Trial-by-trial changes to a minibinder against a CoA-binding domain protein

The target was a CoA-binding domain protein from Aminomonas paucivorans.

Target sequence: MTFEDIVRKWVCVPSRVALVGASPREDRPVSGIQAYLQARGFTVYPVNPAYRGASLGGVPCLGGLEDLPGPVDLVVLFLSPEKQAEALHQVRRLSPTPVVWFQPGAENPLGAENLRREGVEVVEDCILATHKRLCGKA

Starting binder sequence: SRLRERLSPETFELMEELIRLRPDPEGQRRFAELVERNRPRVRELFAVIGIDLSEELYRKIREYGDDYFTNYVWINRD

The predicted pose of the binder on its target:
């Protein structure tokens, strides 16, 4: 799929999104992005082992992607590259395989290349900026 | 904060002003103006967090405002 296809299918229409590196802190961009997506009808699964079981954005935070209750369309990473290994390992176990989305600051050229070789769709962009600029009026 | 210790006072204050700007059109215009006027301080900030400020990245930060800037700062703050 092209970037435009991914955006049209999974960003401009409410979808199921795992946010890896979720946080309860209001000063973290992931918390604002969770609220933004939920307000627009997205099903959001916050994922962070440090907050397993805590309520983030009104939903329980999962300890890992293996704890997802069902398929997701997007896995969005808010982790620096050196912290991504386990999440990237876990994402390969998901069926069907979601789009892996690397936020600004989380870019991982080698990890993205490896995922693409395995047939995984990859995006490196800001999901919030993408929605605001490309998905019209909300 | 660790950034307070690693940045010049002027660059830390610029960072704080940028993250406090409102997302409305006037706030985004002010964001772009501050980034344009203070490129050396923006470069200092990104260097401290380990990121080279290429022309393309600098343009994205200026154009997209806090949607990009805040992600870079907080993901790499530690």

Every structure and every statement about binding here came from prediction, not measurement.

Trial 1 made W74Y in the binder's fourth helix. Trp74 had lain against the target's Asp27, Arg28 and Pro29 and hydrogen-bonded to the Asp27 backbone. The variant was expected to bind about as well as the starting design, which remained the incumbent. Tyr74 covered the same residues without that bond, suggesting that ring contact mattered more.

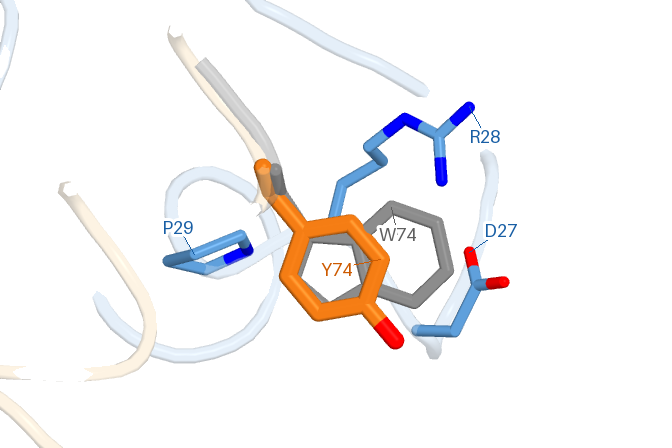
W74Y beside the target's Asp27, Arg28 and Pro29, with the old side chain gray, the new one orange and target residues blue. Here and below, any dashes link polar atoms that lie close in one sampled model; some don't hold up in repeat predictions, and the text doesn't count them.

Trial 2 combined Y64W with W74R. Tyr64, in the third helix, had rested against the target's Arg133, and Trp74 against Asp27 through Pro29. The pair was expected to make a weaker binder and was dropped. No reliable binding arrangement emerged. Arginine may have been repelled by the target's Arg28, but the bulkier Trp64 could also have been responsible.

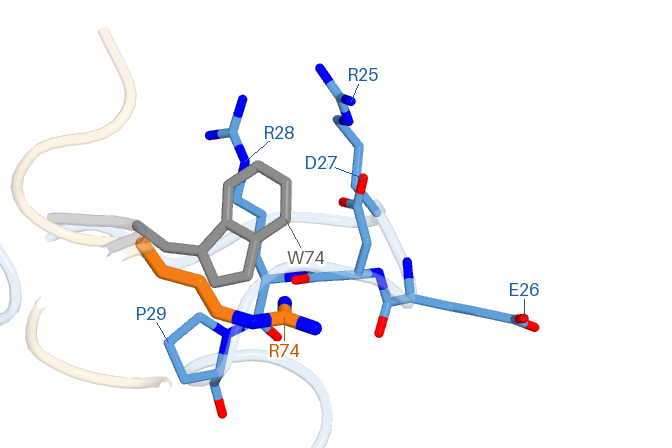
W74R near target residues Arg25 through Pro29, with the variant overlaid on the earlier design's pose.

Trial 3 tried T70H in the fourth helix, where threonine had touched the target's Pro29. Predicted binding was essentially unchanged, and the incumbent stayed. His70 only grazed the proline, so this contact probably contributed little.

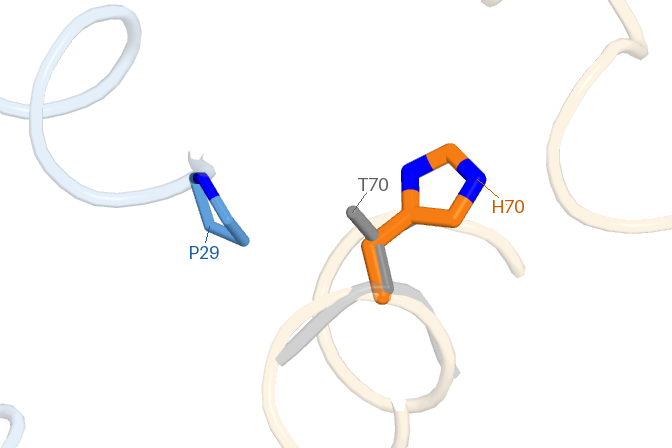
T70H next to the target's Pro29.

Trial 4 paired I51R with W74Y. Ile51, in a binder loop, had made no lasting contact with the target, while Trp74 had covered Asp27 through Pro29. This variant was expected to be a stronger binder and became the incumbent. Arg51 reached the target's Gly105 and hydrogen-bonded to its backbone, which glycine leaves accessible because it has no side chain. Since W74Y alone had been neutral, this new link was the likelier source of the gain.

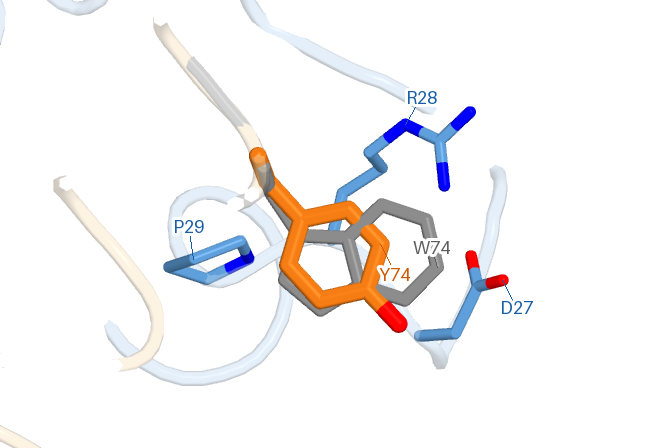
W74Y against the target's Asp27, Arg28 and Pro29.

Trial 5 introduced Y72F in the fourth helix. Tyr72 had lain along the target's Pro104, Gly105 and Glu107, with a hydrogen bond to Glu107. A weaker binder was expected, so the tyrosine stayed. Phe72 kept Pro104 and Gly105 but lost Glu107 entirely. Phenylalanine lacks the hydroxyl that can bond to a carboxylate, which probably explained the loss in this design.

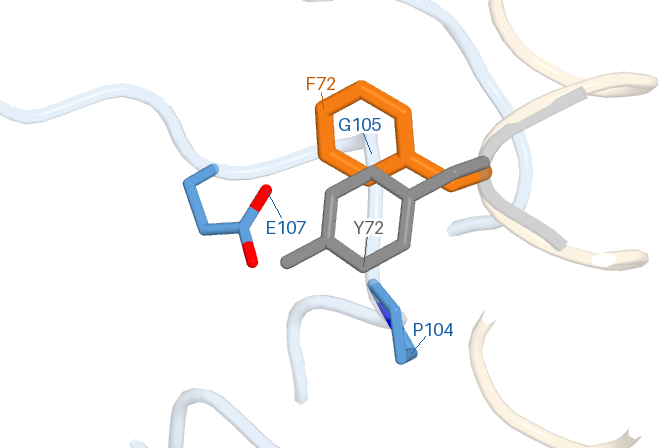
Y72F beside the target's Pro104, Gly105 and Glu107.

Trial 6 made D66N, at a fourth-helix position with no consistent target contact. The variant was expected to bind much like the incumbent and was not kept. Asn66 also stayed clear of the target. The binder's Tyr68 lost its hydrogen bond to the target's Asp125, apparently at little cost.

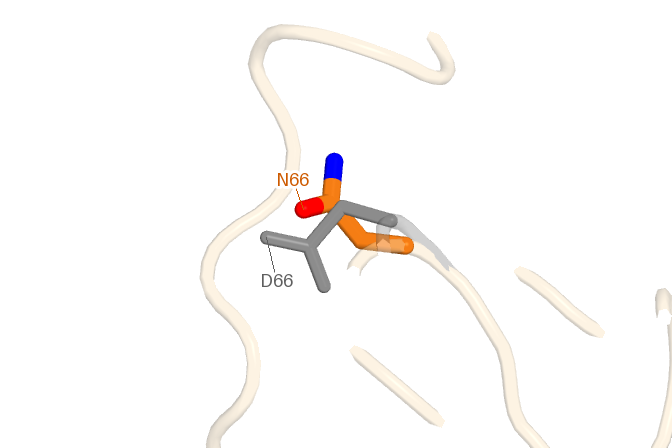
D66N, with no target residue near enough to be drawn.

Trial 7 tested T70A, where the incumbent's threonine only brushed the target's Pro29. Expected binding stayed level, and the change was set aside. Ala70 brushed the proline too, suggesting that threonine's hydroxyl and branching were dispensable.

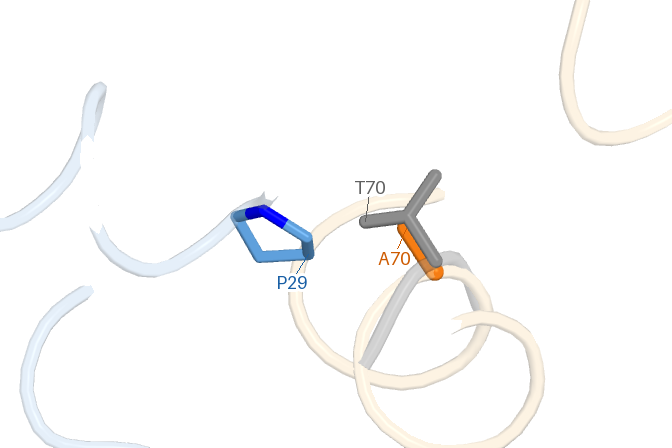
T70A near the target's Pro29.

Trial 8 made R51Y. Arg51 had touched the target's Gly105 and bonded to its backbone. The result was expected to be a stronger binder, and it replaced the incumbent. Tyr51 preserved both interactions and added a hydrogen bond to the target's Glu107. A rigid ring with a polar tip plausibly fitted this loop better than a flexible arginine, even though arginine's charge would complement glutamate.

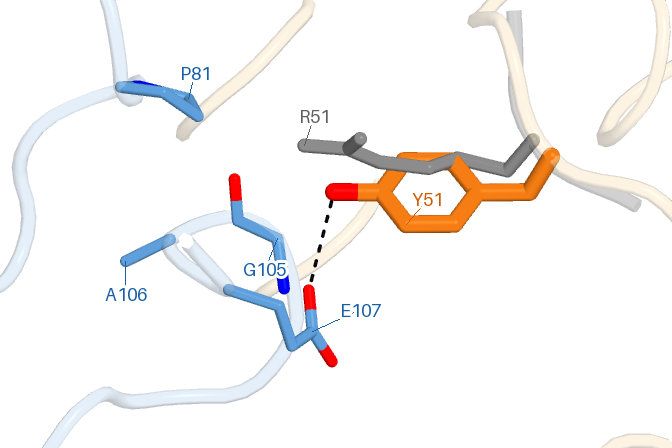
R51Y among the target's Pro81, Gly105, Ala106 and Glu107.

Trial 9 tried Y51A, replacing the tyrosine that bonded to the target's Gly105 and Glu107. The alanine variant was expected to be a weaker binder and was discarded. Ala51 made no sustained contact, presumably because a methyl group could not span the gap. A new salt bridge from the binder's Lys60 to the target's Asp125 did not make up for it.

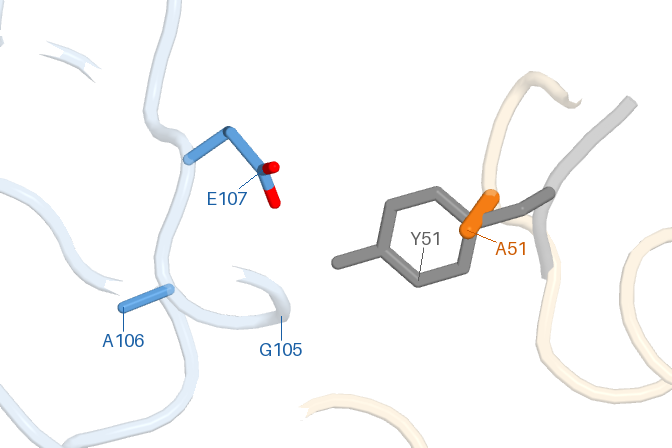
Y51A opposite the target's Gly105, Ala106 and Glu107.

Trial 10 combined Y64R and Y72F. Tyr64 had leaned on the target's Ala129 and Arg133, and Tyr72 on Pro104, Gly105 and Glu107. Together they were expected to leave binding about the same, and neither was adopted. Arg64 formed a salt bridge with the target's Asp125, though it sat near the like-charged Arg133. Phe72 again lost Glu107 but made a backbone hydrogen bond with Pro104. These new bonds may have offset the missing hydroxyl, or Tyr51's own bond to Glu107 may have made it less important.

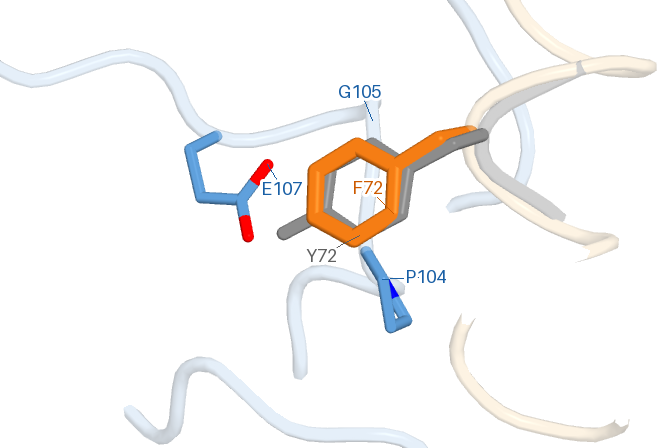
Y72F alongside the target's Pro104, Gly105 and Glu107.

Trial 11 made Y74W, where tyrosine had been resting on the target's Arg28 and Pro29. No real difference in binding was expected, so Tyr74 remained. Tryptophan recovered the hydrogen bond to the Asp27 backbone, again suggesting that either ring served and the bond was optional.

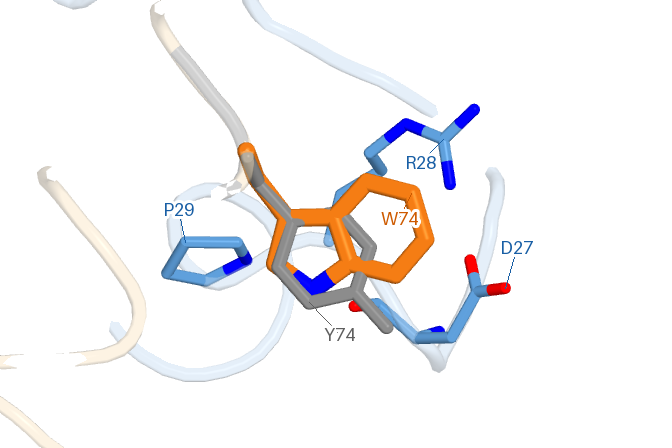
Y74W over the target's Asp27, Arg28 and Pro29.

Trial 12 joined Y68M with T70V, both in the fourth helix. Tyr68 had contacted the target's Pro104 and Cys126, and Thr70 its Pro29. Predicted binding was on a par with the incumbent, which stayed. Met68 held only Pro104, while Val70 kept Pro29. Nonpolar side chains seemed adequate against these prolines, although new salt bridges from the binder's Lys60 and Glu63 to the target's Asp125 and Arg133 could have masked a cost.

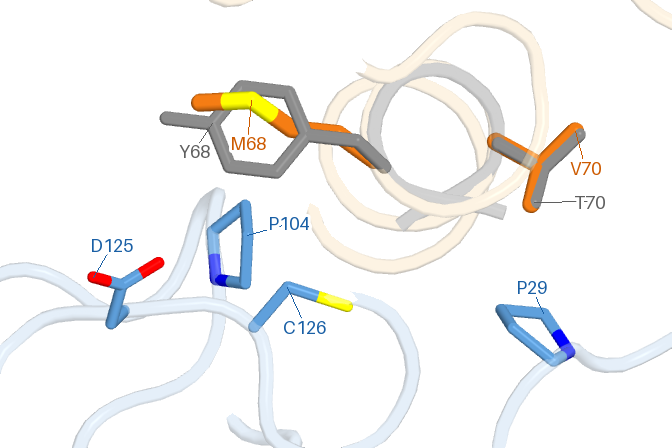
Y68M and T70V with the target's Pro29, Pro104, Asp125 and Cys126.

Trial 13 tested Y51H, at the tyrosine linking the binder's loop to the target's Gly105 and Glu107. This was expected to give a weaker binder, and Tyr51 was retained. His51 merely skimmed both residues. Histidine is aromatic and can form hydrogen bonds, but it is shorter than tyrosine or arginine, so reach was the likely problem.

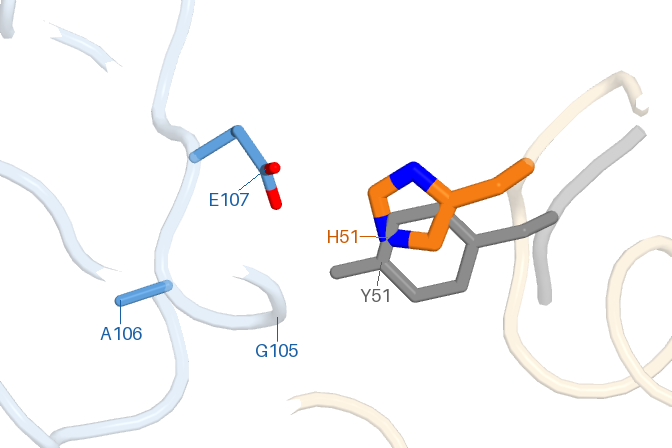
Y51H facing the target's Gly105, Ala106 and Glu107.

Trial 14 paired Y51V with Y74R. Tyr51 had bonded to the target's Gly105 and Glu107, and Tyr74 had covered Arg28 and Pro29. The variant was expected to be a far weaker binder and was rejected. It could not be placed on the target with confidence. Valine was probably too short, and arginine may have met repulsion from Arg28, but their effects could not be separated.

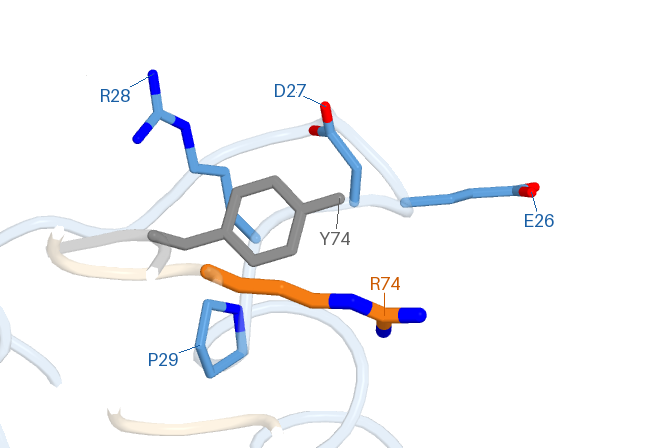
Y74R near the target's Glu26, Asp27, Arg28 and Pro29.

Trial 15 brought D66N and T70A together. Asp66 had no regular target partner, and Thr70 touched the target's Pro29. The combination was expected to be a stronger binder and became the incumbent. Asn66 remained out of contact and Ala70 only grazed Pro29, while the binder's Tyr51 settled against the target's Glu107 and its Ile75 against Leu79. Each change had been neutral alone in an earlier incumbent, and their own contacts did not explain the joint gain.

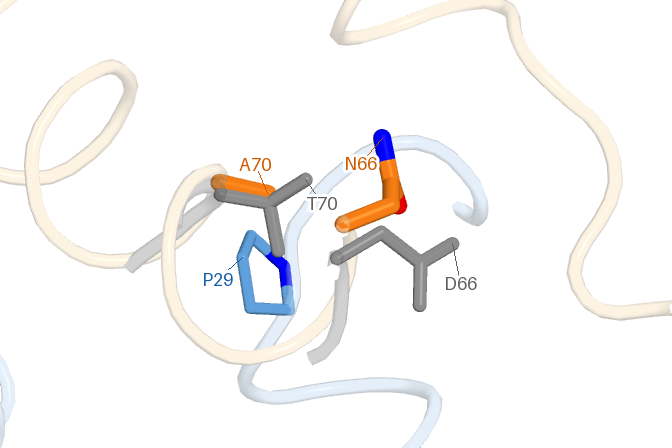
T70A and D66N, shown with the target's Pro29.

Trial 16 made L57K in the third helix, where leucine had no persistent contact with the target. A stronger binder was expected, and this became the new incumbent. Lys57 came only lightly against the target's Glu107. Meanwhile the binder's Tyr51 shifted its hydrogen bond to the Glu107 backbone, and its Lys60 formed a salt bridge with the target's Asp125. Positive charge near an acidic residue may have helped, since such attraction does not require close contact.

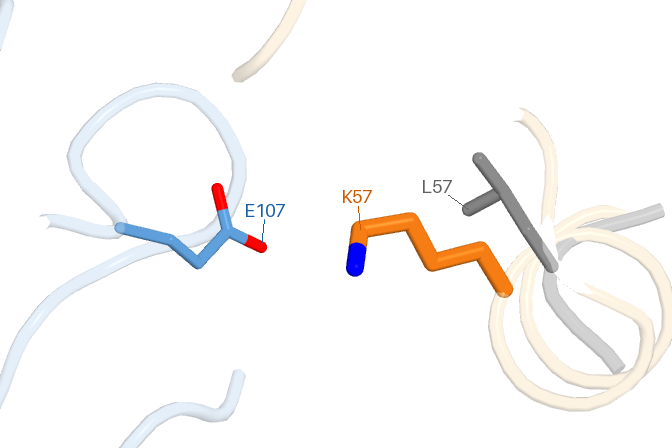
L57K near the target's Glu107.

Trial 17 combined K60E and Y72W. Lys60, in the third helix, had paired with the target's Asp125, and Tyr72 had lain along Pro104 and Gly105 while bonding to Glu107. The pair was expected to make a much weaker binder, so neither was kept. The predicted complex was too uncertain to show contacts. Glutamate could have turned attraction to Asp125 into repulsion, and tryptophan could have crowded the target's loop, but neither was tested alone.

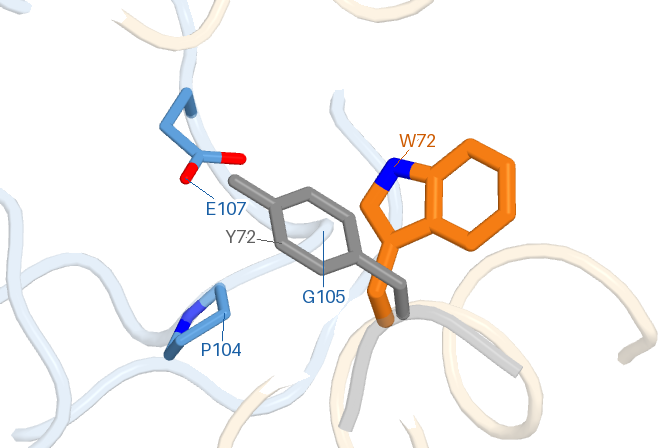
Y72W by the target's Pro104, Gly105 and Glu107.

Trial 18 tried A70L, where alanine had just brushed the target's Pro29. The variant was expected to be a weaker binder, and Ala70 stayed. Leucine made no better contact, and the binder's Tyr74 lost touch with the target's Asp27. Leucine may have disturbed that neighboring ring, but size alone was a poor explanation, since histidine had been tolerated earlier.

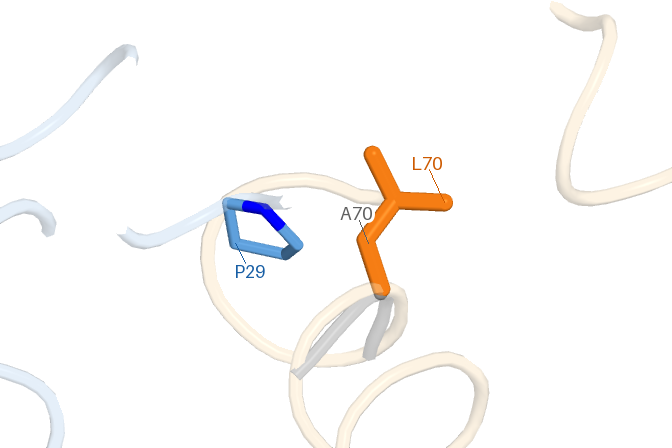
A70L beside the target's Pro29.

Trial 19 made I75M in the fourth helix. Ile75 had nestled against the target's Phe78, Leu79, Ser80 and Gly105. With methionine, a weaker binder was expected, and the incumbent stood. Met75 kept those contacts and added Ala106, but the binder's Tyr51 lost Glu107 and its Asn76 lost a hydrogen bond to the Gly105 backbone. The longer side chain probably unsettled these polar links, so touching more of the target did not help.

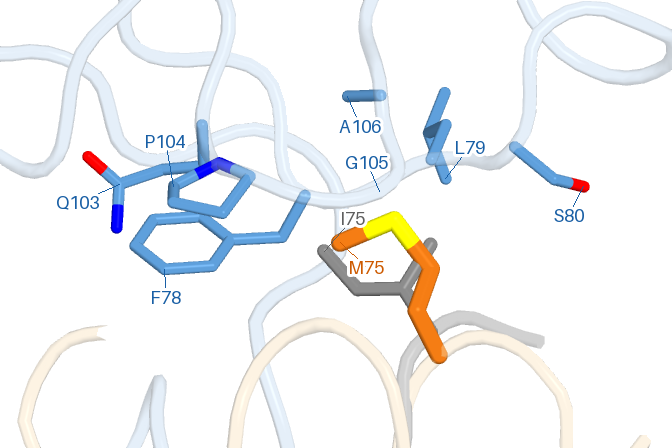
I75M among the target's Phe78, Leu79, Ser80 and Gln103 through Ala106.

The best design overall came from trial 16 and carried I51Y, L57K, D66N, T70A and W74Y. It was expected to be a far stronger binder than the starting design, and its interface was predicted with confidence.

Final binder sequence: SRLRERLSPETFELMEELIRLRPDPEGQRRFAELVERNRPRVRELFAVIGYDLSEEKYRKIREYGNDYFANYVYINRD

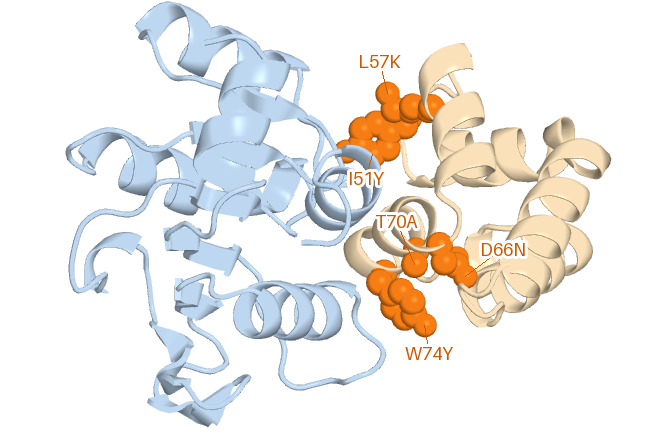
The whole final complex, with the target pale blue, the binder pale orange and side chains that differ from the start as orange spheres.

The predictions favored a binder that gripped the target's loop from Gln103 to Glu107. Binder position 51 needed a long side chain able to hydrogen-bond, with tyrosine preferred over arginine. Tyrosine was the safest choice at 72, and isoleucine suited 75, between this loop and the target's Phe78 through Ser80. The binder's Asn71 and Asn76, never varied, bonded to Gln103 and the Gly105 backbone.

Around that center, the predictions favored tyrosine or tryptophan at binder position 74 over the target's Pro29, and alanine at 70 together with asparagine at 66. The favored design also matched charges, with its Lys57 near the target's Glu107, Lys60 opposite Asp125 and Asp67 opposite Lys132, while its Tyr64 and Tyr68 covered Arg133 and Pro104. The predictions disfavored short side chains at 51, leucine at 70 and methionine at 75. Arginine at 74, glutamate at 60, and tryptophan at 64 or 72 also looked risky, though each appeared only alongside another change.